Scientist: The target is an ATP-binding protein from Ferrimicrobium, possibly just one domain of it.
Target sequence: MEIRIGLGDAMREIEVEMDEGTDQAKVIDEFSKAQAAKESLWWLTDRKGKKVGVPVDKILFIEVGPNKEQRKVGFSA
Starting nanobody, numbered in simple order along the chain: QVQLQESGGGLVQAGGSLRLSCAASGSTFPIYSMGWYRQAPGKQREFVAISIGRVPIYAGSVKGRFTISRDNAKNTVYLQMNSLEPEDTAVYYCNVEVAGTSYWGQGTQVTVSA

Backbone model:
Amino acid sequence: MEIRIGLGDAMREIEVEMDEGTDQAKVIDEFSKAQAAKESLWWLTDRKGKKVGVPVDKILFIEVGPNKEQRKVGFSA
Amino acid sequence: QVQLQESGGGLVQAGGSLRLSCAASGSTFPIYSMGWYRQAPGKQREFVAISIGRVPIYAGSVKGRFTISRDNAKNTVYLQMNSLEPEDTAVYYCNVEVAGTSYWGQGTQVTVSA
């Protein structure tokens, strides 16, 4: 799963390749919680286990790739 | 309680644009999130976009072609869809969360012809 993060200058993006088992709905929920808690960094772990910290206040948008279990996104509530 | 009214769907040629709207009524609490999902024929429903806080979240499949926005005074969410492709053909569903409860619209058909 690929996550793309648009940064404050609108001309820059960060791409993070997540492990194939990553759940799209969980990524959305974790980012939403980090944003609500006003955390300085949103932490991601890429498929190689490296941690990536992204300054939340610099983020303009996030794109989250699909996973194999699309039904979970629509019915997890 | 909460009722959702979707609009803005229709038939459009590839490369065209549409703007979907979803108005929520009947809520006595602030709306937590408003978003869009879609279901193409023969496929499972998939995430498109959601507005929860300051930062919008999109499915990678829309690649900056779609923009979600929201008018909290009207309890209405919009999806601006540009550069439409035949693969965007689907029923688009509004989803809203209020006070821990999730609500779904009836869906609006978007058809993109080559």
Every verdict on binding here comes from a computed interface score, and the structures are models too; none of it is measured. The first candidate carries R54L, in CDR2. How does it compare with the starting design, our first reference?

Colleague: Predicted binding is unchanged, so the starting design stays the reference. R54 uses its side chain to hydrogen-bond the backbone of the target's V56 and I59, and its own backbone bonds to the target's Q35. L54 has no steady contact with the target, and the neighbouring V55 loses its contacts with I59 and F61. In exchange, the binder's Y32 gains a hydrogen bond to the target's S32, and F47 reaches V64. Those gains may offset the loss of a charged, hydrogen-bonding side chain.

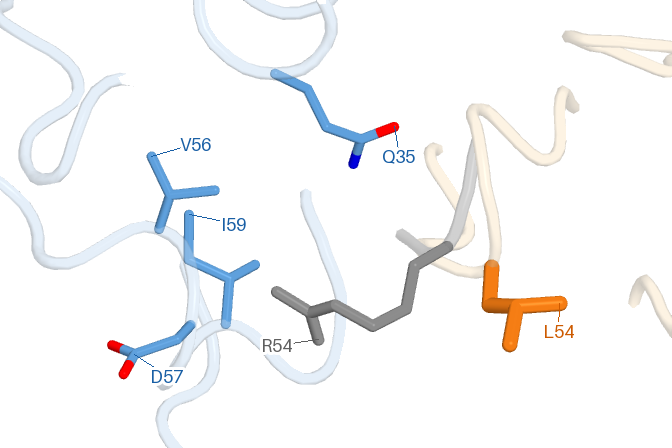
Close-up of R54L, with the old side chain in gray, the new one in orange and target residues Q35, V56, D57 and I59 in blue. Each close-up shows one of several predicted models, with close polar atoms joined by dashes; the discussion ignores those that don't recur across predictions.

Scientist: Next door in CDR2 is V55. What does the substitution V55L do?

Colleague: It is expected to reduce affinity, and by a large margin, so the reference keeps its valine. V55 nestles against the target's F31, Q35, I59 and F61, and its backbone hydrogen-bonds to Q35. With leucine, the model offers no placement of the binder that can be trusted, so there are no new contacts to read. Leucine is just as greasy as valine but larger, so the likely problem is size.

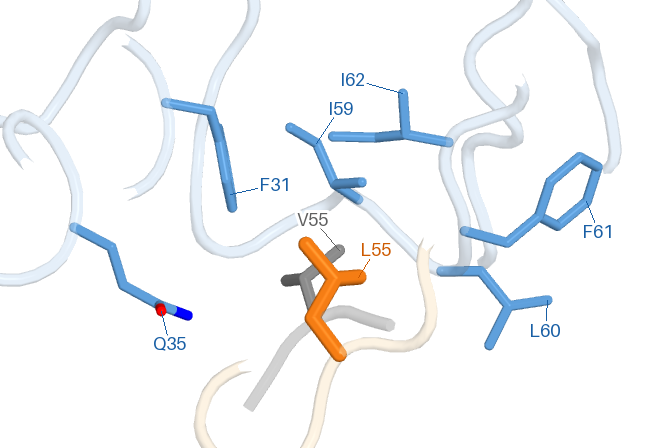
Close-up of V55L, with target residues F31, Q35, I59, L60, F61 and I62.

Scientist: Then I57, also in CDR2. The candidate has I57T, which exchanges a greasy side chain for a smaller one with a hydroxyl.

Colleague: That is a much poorer predicted binder, and I57 stays. In the reference, I57 lies against three hydrophobic target residues: I28, F31 and I62. The threonine version has no dependable modelled pose. Threonine brings less hydrophobic surface and more polarity, which probably suits those neighbours badly.

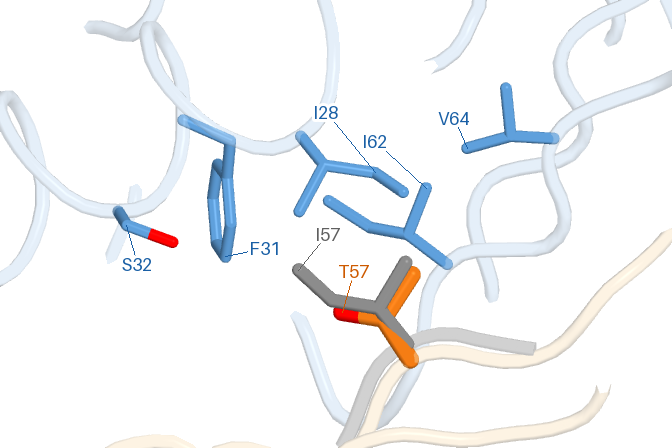
Close-up of I57T, the variant laid onto the earlier design's pose, with target residues I28, F31, S32, I62 and V64.

Scientist: And I57S at the same position?

Colleague: Binding is predicted to weaken greatly here too, so the reference is still the starting design. The isoleucine contacts at stake are the same ones, with the target's I28, F31 and I62, and again the model settles on no reliable arrangement. Serine is smaller still than threonine and also polar, so the same inference holds: this spot seems to need a hydrophobic side chain of some size.

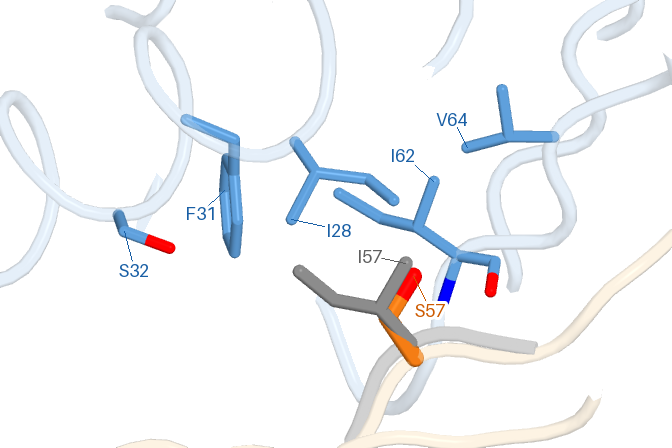
Close-up of I57S, the variant laid onto the earlier design's pose, with target residues I28, F31, S32, I62 and V64.

Scientist: Between those two positions sits P56. What happens with P56I?

Colleague: The candidate is a better predicted binder, and it becomes the new reference, so I56 is carried forward. P56 touches the target's F61 and shares a backbone-to-backbone hydrogen bond with I62. I56 keeps the bond with I62 and adds one with L60. Around it, F47 and I57 both gain contact with V64, while V55 loses F61 and I57 loses F31. A plausible reason for the gain is the extra backbone bond, since isoleucine has a backbone N–H that proline lacks.

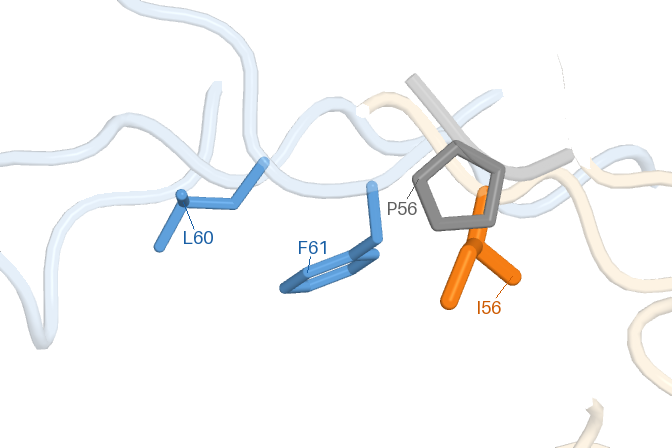
Close-up of P56I, with target residues L60 and F61.

Scientist: Moving to CDR1, and working from the P56I reference: Y32N replaces a large aromatic side chain with a small amide.

Colleague: Predicted binding is about the same, so Y32 remains. The tyrosine side chain hydrogen-bonds to the target's S32, both to its backbone and to its side chain. N32 keeps only the side-chain bond. Elsewhere, the binder's I50 settles against I28. Asparagine is polar enough to preserve part of the tyrosine's role, which may be why so little changes.

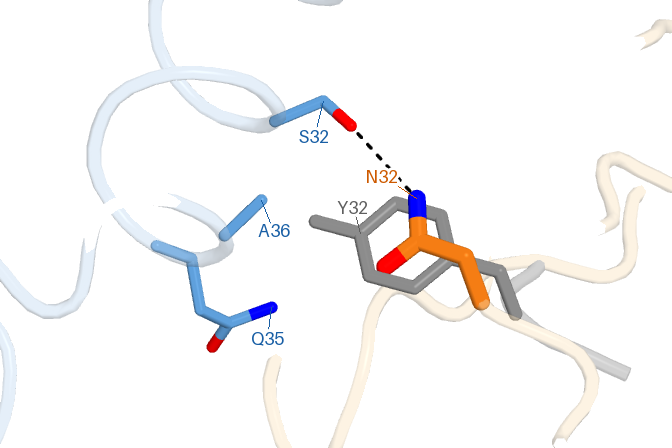
Close-up of Y32N, with target residues S32, Q35 and A36.

Scientist: Does histidine behave differently there, as Y32H?

Colleague: No, the prediction puts it level with the reference, which is kept. H32 also holds on to the hydrogen bond with the side chain of the target's S32 and gives up the one to its backbone. In addition, the binder's R54 loses its contact with D57. Histidine, like asparagine, can still hydrogen-bond, and the losses appear too small to matter in the prediction.

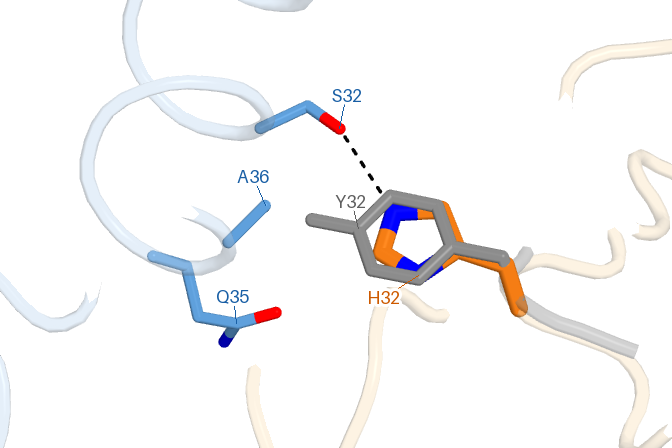
Close-up of Y32H, with target residues S32, Q35 and A36.

Scientist: I50 lies at the start of CDR2. What about I50F, which puts an aromatic ring in place of the isoleucine?

Colleague: This substitution is expected to hurt badly, and I50 stays in the reference. The contacts alone don't explain it, because I50 only grazes the target's I28. With F50 the model gives no pose worth relying on. The most that can be inferred is that the larger ring fits poorly at this position.

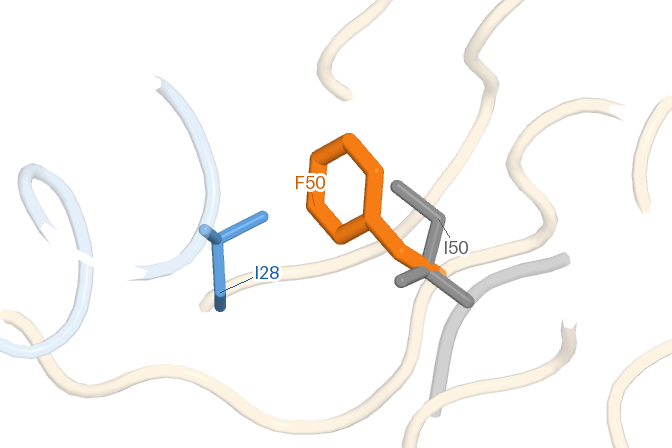
Close-up of I50F, with target residue I28.

Scientist: Back in CDR1, the next candidate has Y32T.

Colleague: Predicted binding is essentially unchanged, and the reference stands. Both hydrogen bonds from Y32 to the target's S32 disappear, and T32 makes no steady contact of its own. I50 does move into contact with I28, as it does with Y32N. That small hydrophobic gain may compensate, but the result also suggests that the tyrosine's bonds count for little in the prediction.

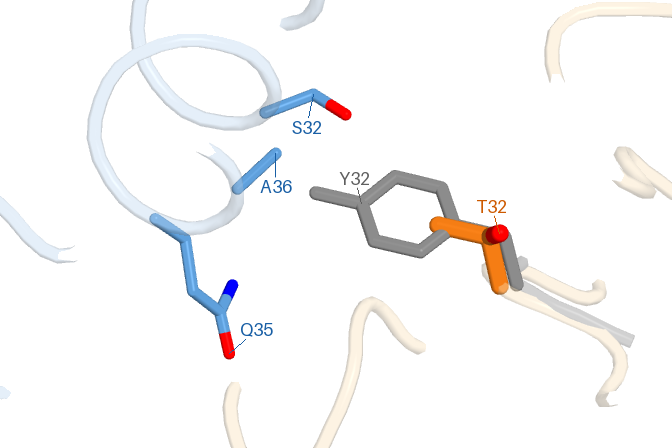
Close-up of Y32T, with target residues S32, Q35 and A36.

Scientist: Y32Q, then: a longer amide at the same place.

Colleague: It comes out as neither a better nor a poorer predicted binder, so Y32 is retained. Q32 loses the hydrogen bonds to the target's S32 and has only a marginal contact with A36. Once more I50 gains contact with I28. A polar side chain is tolerated here, it seems, even when it does almost nothing at the interface.

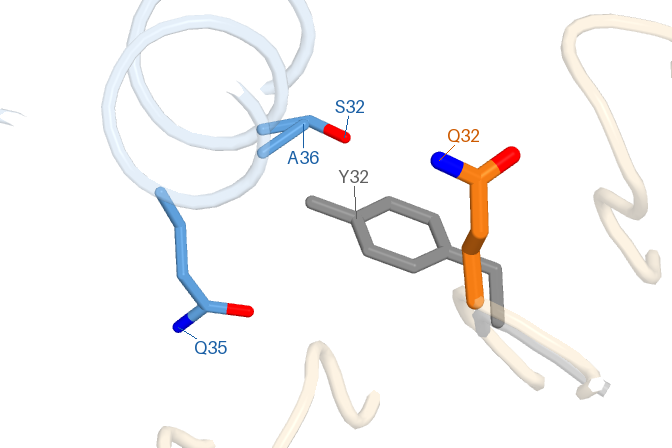
Close-up of Y32Q, with target residues S32, Q35 and A36.

Scientist: What of I50N, which makes that CDR2 position polar instead of aromatic?

Colleague: Affinity is expected to fall sharply, so the isoleucine stays. Oddly, N50 makes a firmer contact with the target's I28 than I50 does, and the binder's Y32 gains Q35 and A36 while Y37 gains A25. Against that, three hydrogen bonds are lost: from the Y32 side chain to the backbone of S32, from the I52 backbone to Q35, and from the R54 side chain to the backbone of D57. Asparagine's polarity is probably a poor match for I28, though the contacts can't settle how much that matters.

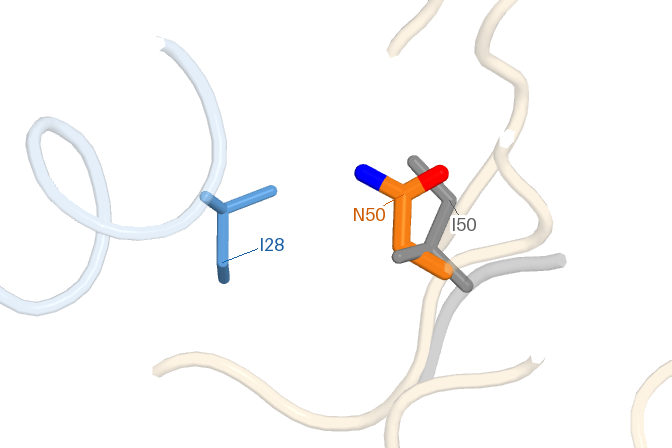
Close-up of I50N, with target residue I28.

Scientist: Near the end of CDR2, Y58F removes only a hydroxyl. Does that register?

Colleague: It does: the substitution is predicted to strengthen binding. The candidate becomes the reference, now carrying both P56I and Y58F. Y58 is held by backbone-to-backbone hydrogen bonds with the target's I62 and V64. F58 keeps those, and its ring also rests against F61 and E63. Two contacts go, V55 with I62 and the binder's K63 with F61. Without its hydroxyl the ring is less polar, which probably suits the aromatic F61.

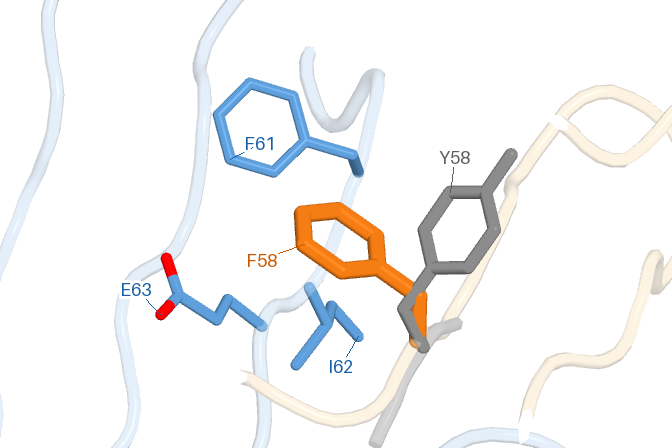
Close-up of Y58F, with target residues F61, I62 and E63.

Scientist: On that new reference, S33N in CDR1 swaps one polar side chain for a larger one.

Colleague: Predicted binding is unchanged, and S33 stays. S33 has no steady contact with the target, whereas N33 hydrogen-bonds to the target's S32. At the same time, the neighbouring Y32 loses its bond to the backbone of that same serine, and I52 picks up F31. The new hydrogen bond may simply stand in for the lost one.

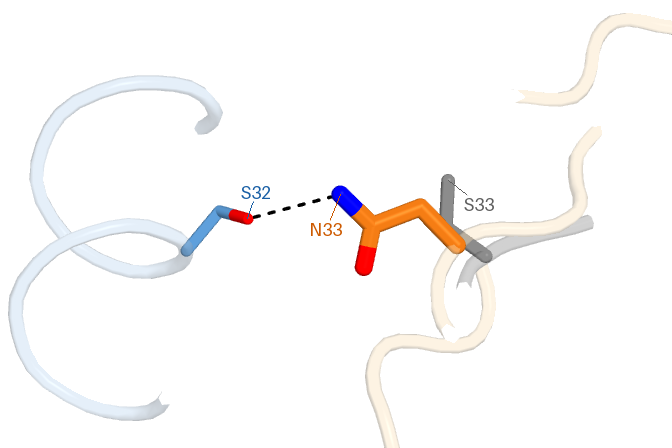
Close-up of S33N, with target residue S32.

Scientist: I57T returns, this time alongside I56 and F58. Does the changed background alter the verdict?

Colleague: Not at all; it is again a far poorer predicted binder, and I57 is kept. In this reference I57 meets the target's I28, I62 and V64, a slightly different set from before but just as hydrophobic. With threonine the modelled pose is once more unreliable. The earlier inference survives: a smaller, more polar side chain seems unsuited to this greasy patch.

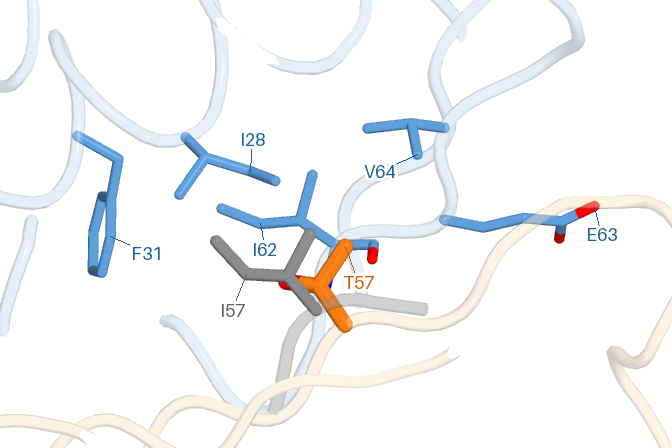
Close-up of I57T, the variant laid onto the earlier design's pose, with target residues I28, F31, I62, E63 and V64.

Scientist: How does Y32S do on the current reference?

Colleague: It matches the reference in the prediction, so nothing is carried forward. Y32 here hydrogen-bonds to the backbone and side chain of the target's S32 and lies against A36. S32 in the binder has no steady contact at all. I57 gains F31, while R54 loses its bond to the backbone of D57. Even a very small side chain is tolerated, so tyrosine's size doesn't appear to be essential.

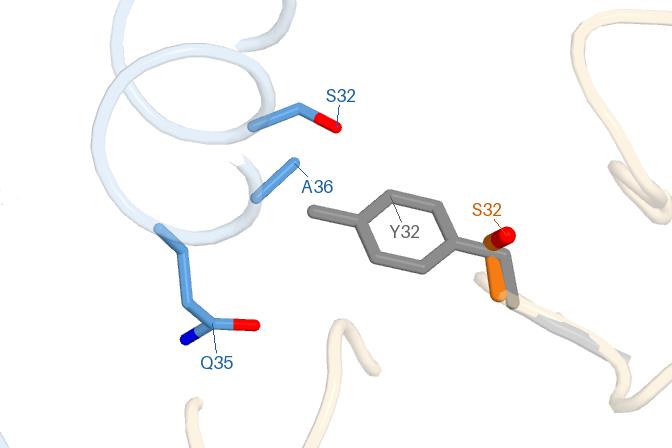
Close-up of Y32S, with target residues S32, Q35 and A36.

Scientist: I57V keeps position 57 hydrophobic but trims it slightly. What is the prediction?

Colleague: There is no real difference from the reference, which keeps its isoleucine. V57 still touches the target's I62 and V64 but gives up I28. Around it, Y32 gains a hydrogen bond to Q35, I52 reaches F31 and V55 reaches I62. Valine is a little smaller yet still greasy, which may be why it is tolerated where threonine and serine are not.

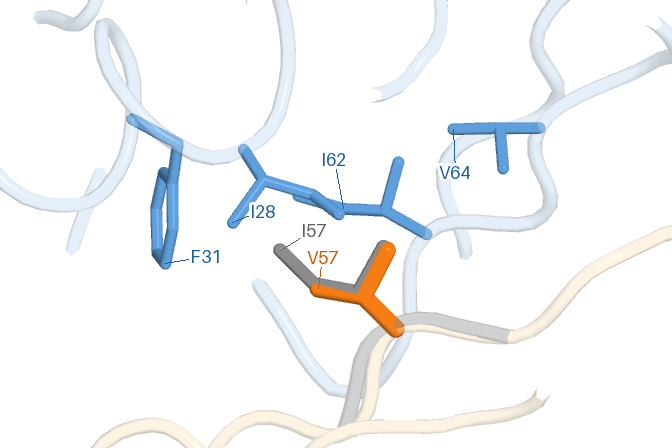
Close-up of I57V, with target residues I28, F31, I62 and V64.

Scientist: And R54N, replacing the charged side chain with a short neutral one?

Colleague: The substitution is expected neither to help nor to hurt, so R54 stays. The arginine side chain hydrogen-bonds to the backbone of the target's D57 and lies against that acidic residue. N54 does no more than brush L60, though Y32 gains a hydrogen bond to Q35. As with R54L, losing the positive charge costs nothing visible in the prediction.

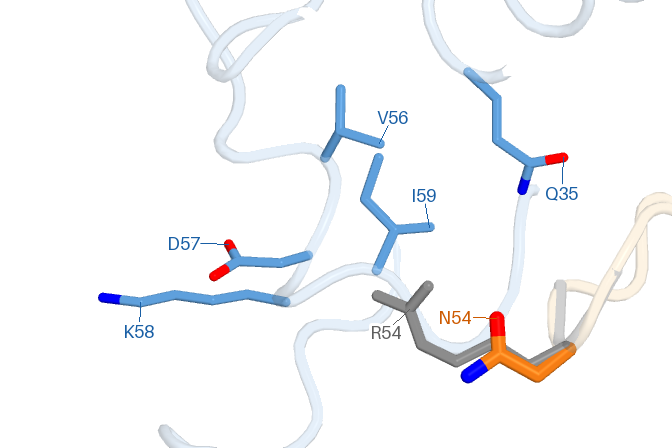
Close-up of R54N, with target residues Q35, V56, D57, K58 and I59.

Scientist: So which design is the best overall?

Colleague: The one with P56I and Y58F, which is predicted to bind far more strongly than the starting design.
Final nanobody: QVQLQESGGGLVQAGGSLRLSCAASGSTFPIYSMGWYRQAPGKQREFVAISIGRVIIFAGSVKGRFTISRDNAKNTVYLQMNSLEPEDTAVYYCNVEVAGTSYWGQGTQVTVSA

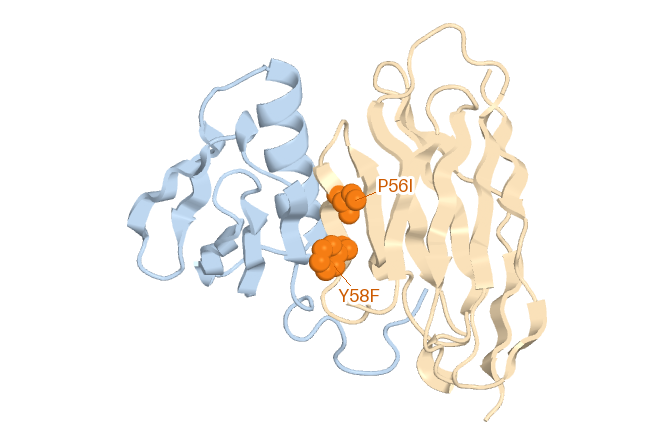
The whole final complex, with the target in pale blue, the binder in pale orange and the side chains that differ from the start as orange spheres.

Scientist: What does this target want from a binder, then?

Colleague: The predictions favor a CDR2 that pairs with the target's strand through its backbone and offers that strand hydrophobic side chains. In the final model, I56 bonds to L60 and I62, F58 to I62 and V64, and G60 to V64, all backbone to backbone. At 56, isoleucine is preferred to proline; at 58, phenylalanine to tyrosine.

Position 57 needs a hydrophobic side chain against I28, I62 and V64. Isoleucine and valine score alike, while threonine and serine are best avoided. At 55, valine is favored and the larger leucine is not. Position 50 is best left as isoleucine, since both phenylalanine and asparagine are predicted to be much worse, for reasons the contacts only partly show.

Scientist: And where is there freedom?

Colleague: At 32, where asparagine, histidine, threonine, glutamine and serine all score about the same as tyrosine, and at 54, where leucine and asparagine match arginine. S33N is neutral too. Contacts with the target's S32 or D57 therefore look optional, at least one substitution at a time. The framework also contributes in the model: F47 touches Q24, I28 and V64, and the binder's K63 forms a salt bridge with the target's E63. No substitution tests either one, so their importance remains open.